User: Which surface of the bacterial transcription elongation factor GreA does this minibinder cover?

Target: MSYALYNTQAMNPREDENTYLSQEKFDELTEELEHLKTVRRREIAEQLEYARSLGDLSENAEYEEARNLQAATEDRIRVIEEQLSHARIIEHAKGKGNTVSLGTTVSIQKQGDKDDHIYEIVGSAEANMQERKISHLSPLGSALMGKKKGDVFTFETPKGAQKYKIVSIK

Starting binder: MSEKIREILEELAEGKLDAEEAERAVEELYREAKKEGLTEKDVFDIAEEVAEEKAKKEGKDPKEYYEMLDFLFYGIPPGLSL

The predicted pose of the binder on its target:
Amino acid sequence: MSYALYNTQAMNPREDENTYLSQEKFDELTEELEHLKTVRRREIAEQLEYARSLGDLSENAEYEEARNLQAATEDRIRVIEEQLSHARIIEHAKGKGNTVSLGTTVSIQKQGDKDDHIYEIVGSAEANMQERKISHLSPLGSALMGKKKGDVFTFETPKGAQKYKIVSIK
Amino acid sequence: MSEKIREILEELAEGKLDAEEAERAVEELYREAKKEGLTEKDVFDIAEEVAEEKAKKEGKDPKEYYEMLDFLFYGIPPGLSL
């Protein structure tokens, strides 16, 4: 089962151990982690204490909500710590021009179209539709990896198949 | 049950989440789907239903919402969509 663009299992188990991040994203996660471990933990502890003061905990909605928030917060902390411990900062690839790889810019033409479109291949945390940044781990991004100028391939989805051509690589 | 899944899909389809927020939303989506015993096809069918309903309510071409979902599920940007 393909679970999610950002958690696709189709590639290589070893690659799941590395988290490719921009410096900006690394800094954002570090700030979020500090906030969760200090401010957020304290806020939830206060919510739990307040809920306990209301009495009958077995049917106390405030207590249940605080417990859920606590679990979610601790899960988020664990995820961020794991991501940061395996983080690799993305370096922009110099324009080698031979094959599609992380950090390259590719020009792609859909079969039957006159124009081509330019996209950058990035790490999953930097994927952005409006900025034309495709995750290298997404199904399409992974299909592009390793392709060369002039390559043509077919990409299939439940909605149909589409043929693409790689016009240029920077 | 499936209302939670639909809420997540509606949020994703709006395209206002940054990459990290979208990743967390997708993780929650699949976590909820596992709880309900839903398959990937079931989730995709619900996603298409959400896109159609949203487009109808806003009087828009559902293509905008399909493009957002295609990007989230497959990495297909609008210039390369079917």

Model: Its fourth helix and tail cover a largely hydrophobic patch including target Y119, M129, I134, L140 and F155, with salt bridges to target R76 and K159. All structures and binding effects here are computed, not measured.

User: Taking this as the working design, describe what D70F/I76F/G79P does to predicted affinity.

Model: Predicted affinity falls sharply. Binder D70 loses the charge that pairs with target K159, I76 grows bulkier beside target L140 and F155, and proline restricts the tail. No reliable pose emerges to separate these effects.

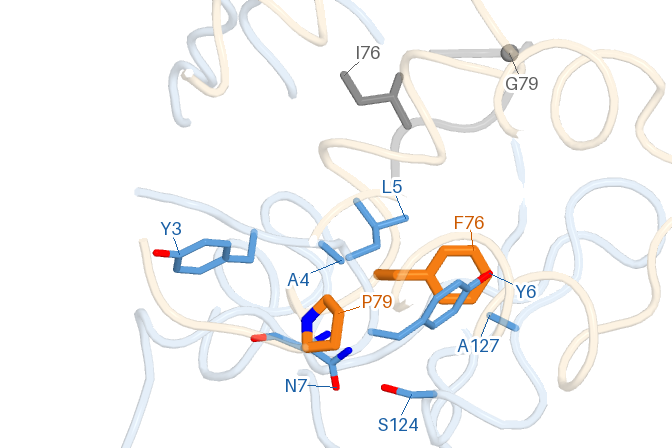
I76F and G79P overlaid on the earlier pose, with old side chains gray, new ones orange and target residues, including Y3, L5 and Y6, blue. These views use one predicted model apiece and draw its polar contacts as dashes; the description keeps to bonds found in a majority of the models.

User: Is predicted binding lower or higher after G75Y/L80M?

Model: Much lower. Binder G75 skims target I134, S138 and L140, while L80 rests against target I108, Y119 and Y164. Tyrosine may crowd the loop, though the variant's placement is uncertain.

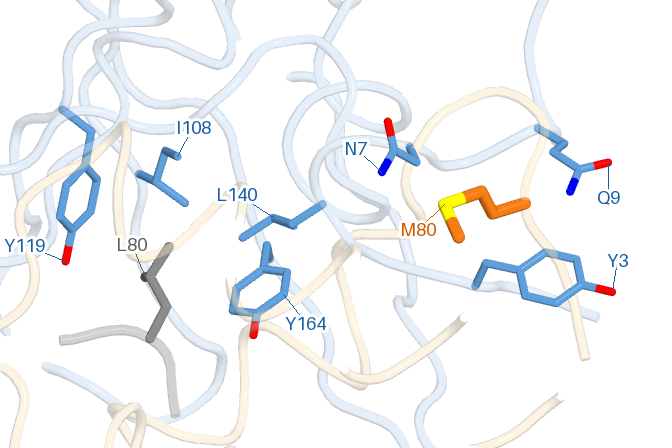
L80M on the earlier pose, with target I108, Y119 and Y164.

User: For deciding what to keep, should R24V/G75A bind worse than the working design?

Model: Yes, far worse in the prediction. Replacing binder R24 removes a like charge near target R76, which ought to help. Perhaps binder position 75 cannot accommodate even a methyl group, but neither change is tested alone.

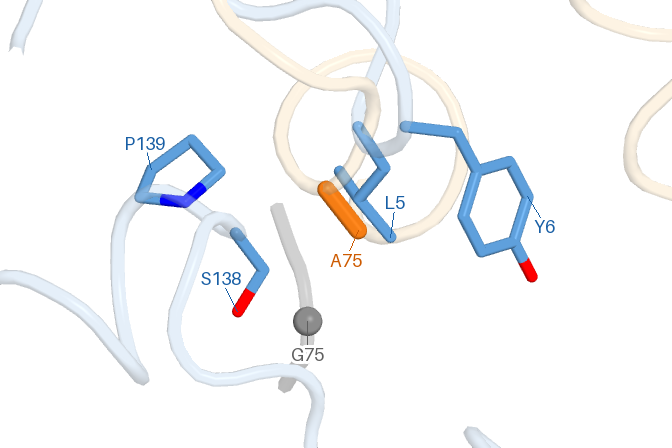
G75A on the earlier pose, with target S138 and P139.

User: Say whether Y74H/L80V raises predicted binding.

Model: It doesn't; it lowers it greatly. Binder Y74 lies against target P139, F155, T157 and P158. Smaller side chains here and at binder L80 may underfill both hydrophobic sites, though the new contacts are unresolved.

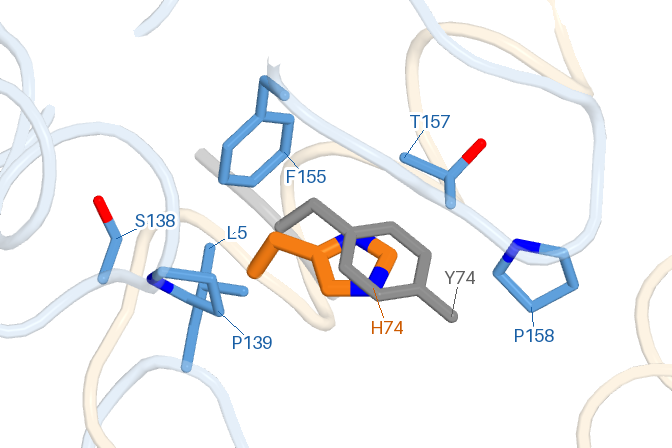
Y74H on the earlier pose, with target P139, F155 and P158.

User: How does predicted affinity respond to A19F/E67R/I76L?

Model: It falls steeply. Binder A19 meets target A125, E67 grazes target M129, and I76 sits on target L140 and F155. Added bulk, reversed charge or altered branching could each be responsible.

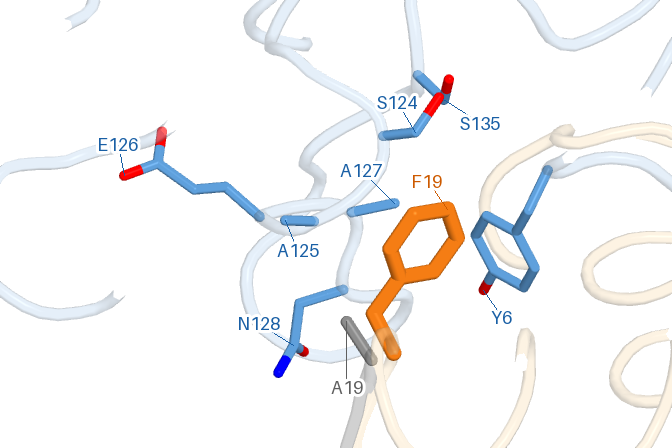
A19F on the earlier pose, with target S124, A125 and A127.

User: Is modelled binding lower or higher with E40V/F73N?

Model: Far lower. Binder E40 has no consistent partner and F73 only brushes target L5 and P139, so the contacts don't explain this.

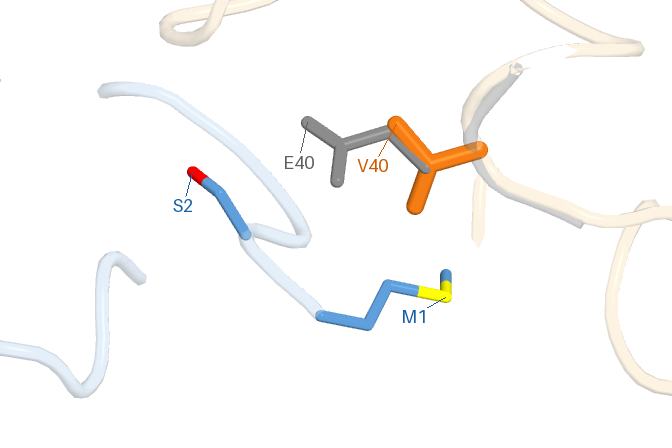
E40V on the earlier pose, with target M1 and S2.

User: Should E20Q/D70Q bind worse than the working design?

Model: Yes, it is predicted to bind worse. Binder E20 and D70 form salt bridges with target R76 and K159, respectively. Neutral glutamine cannot preserve these, suggesting that at least one matters.

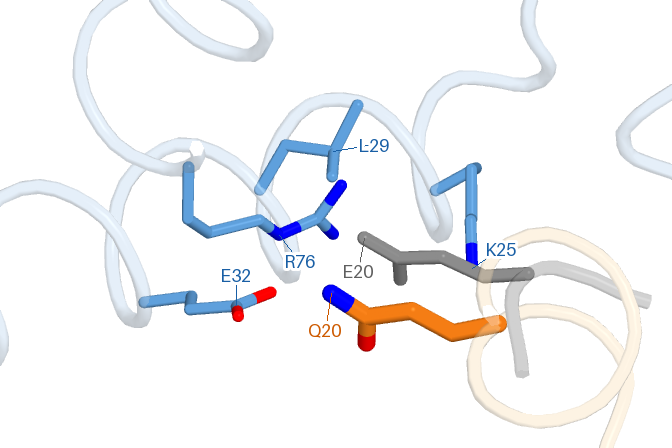
E20Q on the earlier pose, with target E32 and R76.

User: Does F71L/G75L/L80I raise predicted binding?

Model: No, it lowers it substantially. Binder F71 covers target A127, N128 and M129. Losing that ring, enlarging binder G75 and reshaping L80 may all spoil the fit, and no dependable pose results.

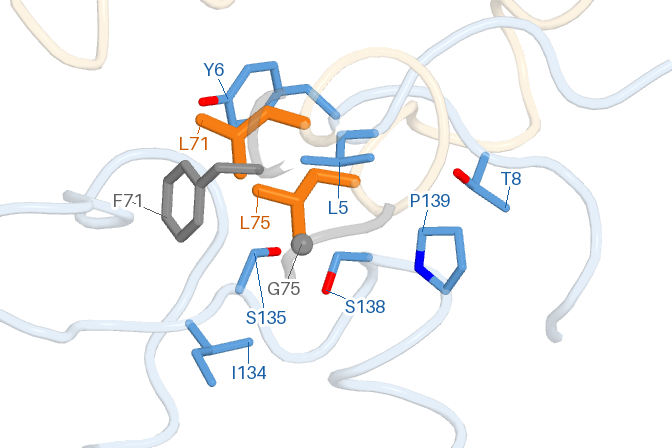
F71L and G75L on the earlier pose, with target I134, S138 and P139.

User: Describe the effect of E67Q/F73Y on predicted affinity.

Model: It falls. Binder E67 lightly contacts target M129, as F73 does target L5 and P139. The variant drops a charge and adds a hydroxyl, but such marginal contacts offer no clear explanation.

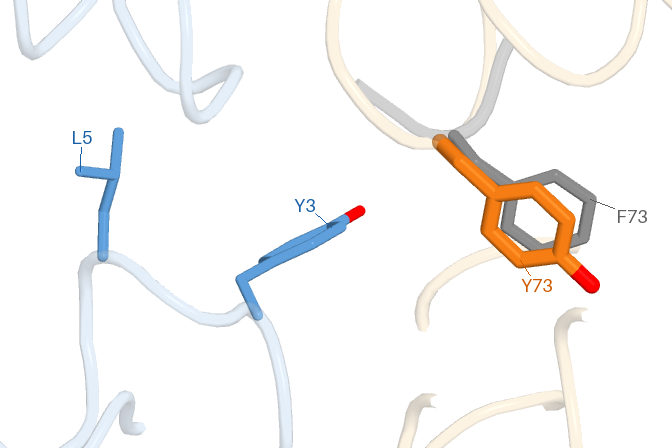
F73Y with target Y3 and L5.

User: Is expected binding lower or higher after F73R/P78A?

Model: Much lower. Binder P78 leans on target M129, and alanine may loosen that stretch of tail. Arginine also brings charge where binder F73 borders nonpolar target residues, although its actual placement is unclear.

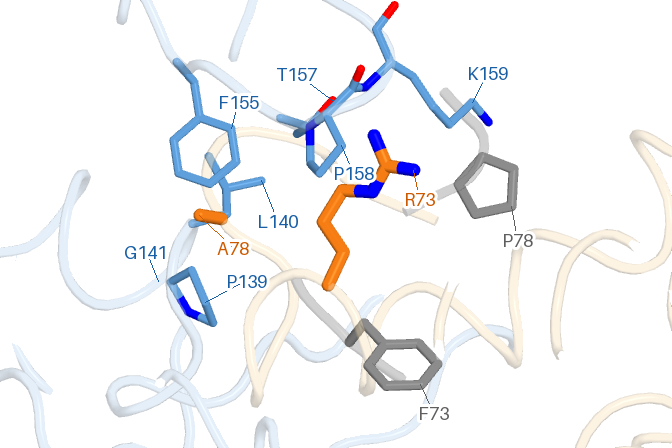
P78A and F73R on the earlier pose, with target P139, L140 and F155.

User: Would F73S/L80F be expected to bind worse than the working design?

Model: Yes, far worse. Phenylalanine may be too large for binder L80's site among target I108, Y119 and Y164, while serine strips hydrophobic surface from the binder's fourth helix.

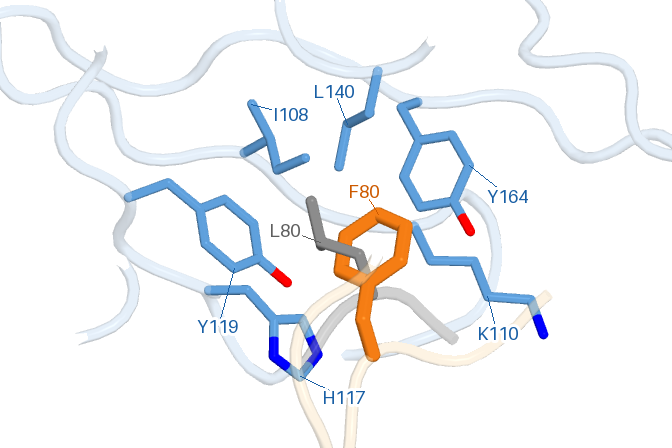
L80F with target I108, Y119 and Y164.

User: Say whether F44H/M68H/L80I raises computed binding.

Model: It doesn't; it lowers it sharply. Binder F44 presses against target P158 and K159, and M68 grazes target M129. More polar histidines may suit these spots poorly, and binder L80 changes shape too, so the cause stays open.

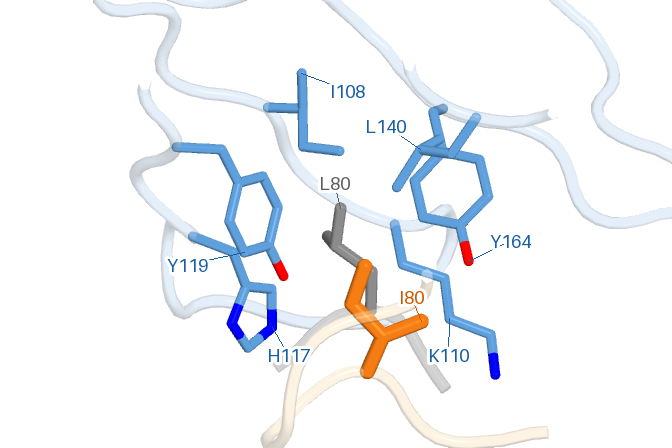
L80I with target I108, Y119 and Y164.

User: What happens to predicted affinity with A22P/Y66K?

Model: It rises greatly, and this variant becomes the working design. Binder A22 has no regular partner, whereas P22 just reaches target S124. Binder Y66 brushes target K159, whereas K66 makes no lasting contact.

The pose shifts: binder E23 gains a hydrogen bond to target S135, and binder A19 leaves target A125. The benefit may come from this repositioning, perhaps through proline stiffening the start of the second helix, but neither change can be credited alone.

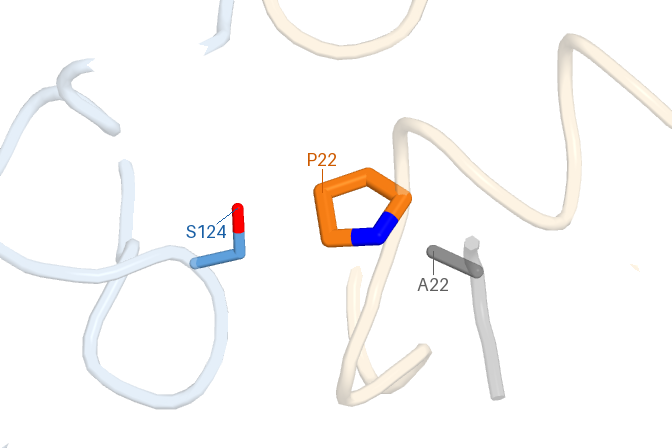
A22P with target S124, the old binder overlaid on the new pose.

User: Is predicted binding lower or higher after adding A13L/E20V/F73L?

Model: Higher, so these changes join the working design. Binder position 13 stays off the interface. V20 trades the salt bridge with target R76 for a light touch on target V79. L73 skims target A4 and Y6 as well as P139, which F73 already brushes.

Elsewhere, binder V26 now meets target Y6, and binder E40 and F44 settle against target P158. This wider packing plausibly outweighs the lost charge pair.

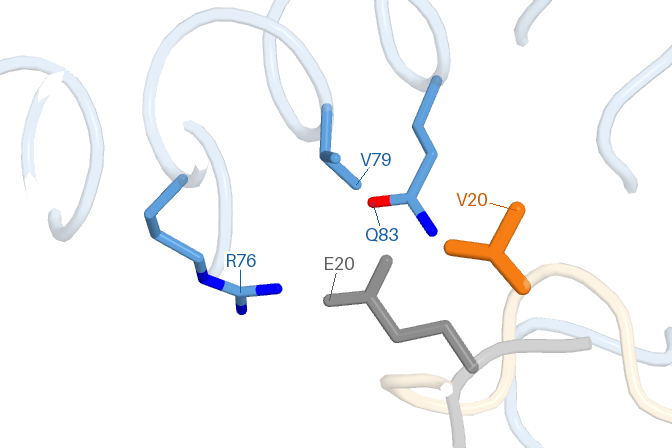
E20V with target R76, V79 and Q83.

User: Should E27N/E40W/F71Q bind worse than this working design?

Model: Yes, far worse by prediction. Binder E40 fits against target Y3 and P158 and hydrogen-bonds to the backbone of target A4, an arrangement tryptophan may disrupt. Glutamine removes the F71 ring from target M129 and I134. Binder E27 only grazes target T8.

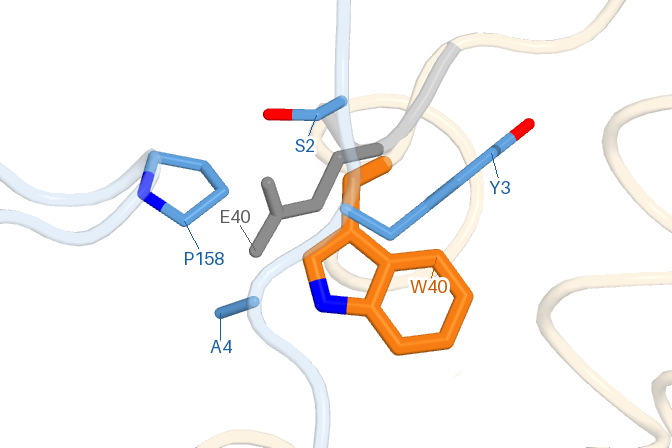
E40W on the earlier pose, with target Y3, A4 and P158.

User: Does P77V/G79I raise predicted binding?

Model: No, it lowers it greatly. Binder P77 nestles against target Y119 and I134, and G79 passes close to target K110, H117 and Y119. Proline's rigidity and glycine's backbone freedom probably shape the tail, and the variant has no convincing pose.

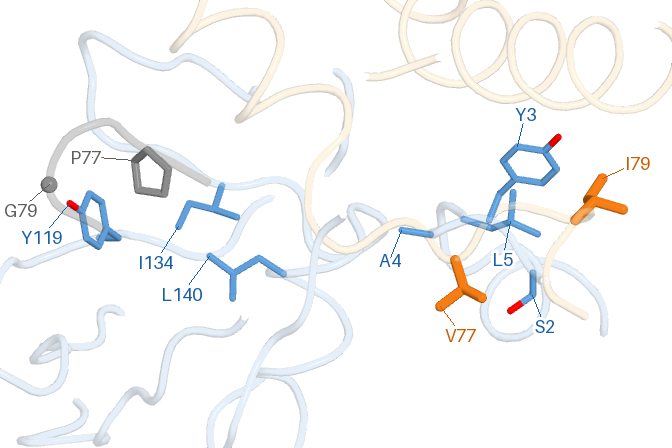
P77V and G79I on the earlier pose, with target Y119, I134 and L140.

User: Describe how predicted affinity moves with V26I/L38F/Y74F.

Model: It falls. Binder I26 retains contact with target Y6, but F38 loses L38's backbone hydrogen bond to target Y3. F74 keeps the backbone bond with target L140 and contact with T157 and P158, yet loses target A4. Binder Y30 also leaves target Y3, and binder E40 leaves target P158. Together this suggests a looser hold on the target's N-terminal segment.

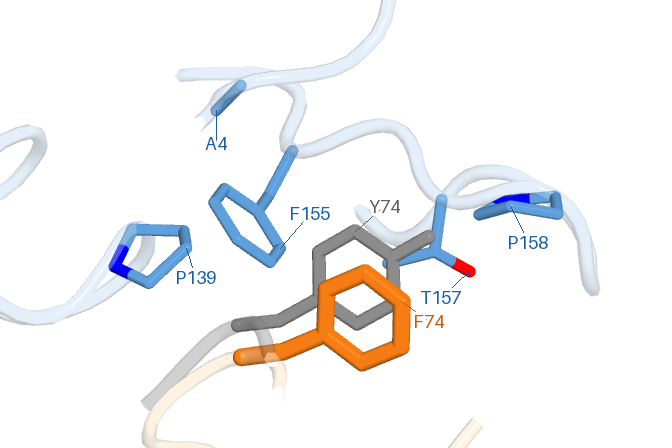
Y74F with target A4, T157 and P158.

User: Is modelled binding lower or higher after E27D/P77R?

Model: Much lower. Binder E27 scarcely reaches target T8, so the likelier cause is replacing compact P77 with a long, charged side chain beside target Y119 and I134. No trustworthy pose confirms this.

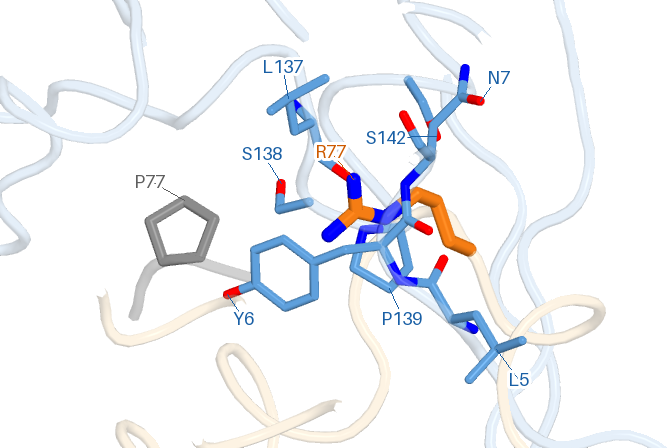
P77R on the earlier pose, with target L137, S138 and P139.

User: Which design comes out best, and what does this target want?

Model: The best carries A13L/E20V/A22P/Y66K/F73L and is predicted to bind far better than the start, with a confidently modelled interface.

Final binder: MSEKIREILEELLEGKLDAVEPERAVEELYREAKKEGLTEKDVFDIAEEVAEEKAKKEGKDPKEYKEMLDFLLYGIPPGLSL

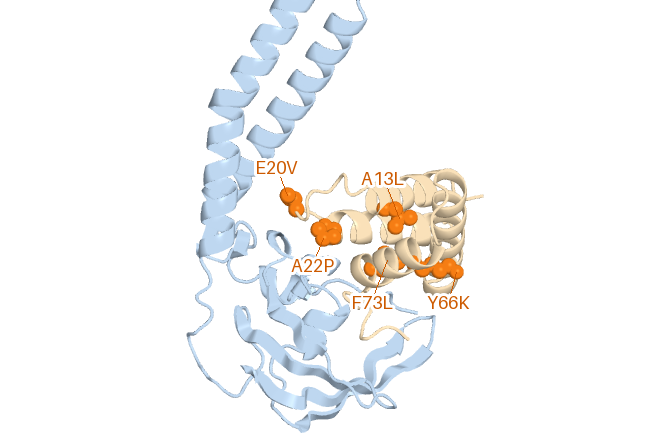
The final complex, with the target pale blue, the binder pale orange and side chains that differ from the start as orange spheres.

The predictions favor a closely fitted hydrophobic core. That means aromatic binder F44 and Y74 around target P158, F71 on target M129, and aliphatic I76 on target L140 and F155. In the tail, they favor prolines at 77 and 78, glycines at 75 and 79, and leucine at 80 against target I108, Y119 and Y164.

Around that core, they favor holding target Y3, A4 and Y6 through packing by binder V26 and Y30 and hydrogen bonds from E40 and the L38 backbone. Acidic binder D70 stays paired with target K159, while the salt bridge to target R76 appears dispensable in the shifted pose.

They disfavor variants that enlarge the tail's glycines, replace its prolines, reshape L80 or swap the core aromatics for histidine or glutamine. Because every variant combines changes, these preferences for single positions remain inferences.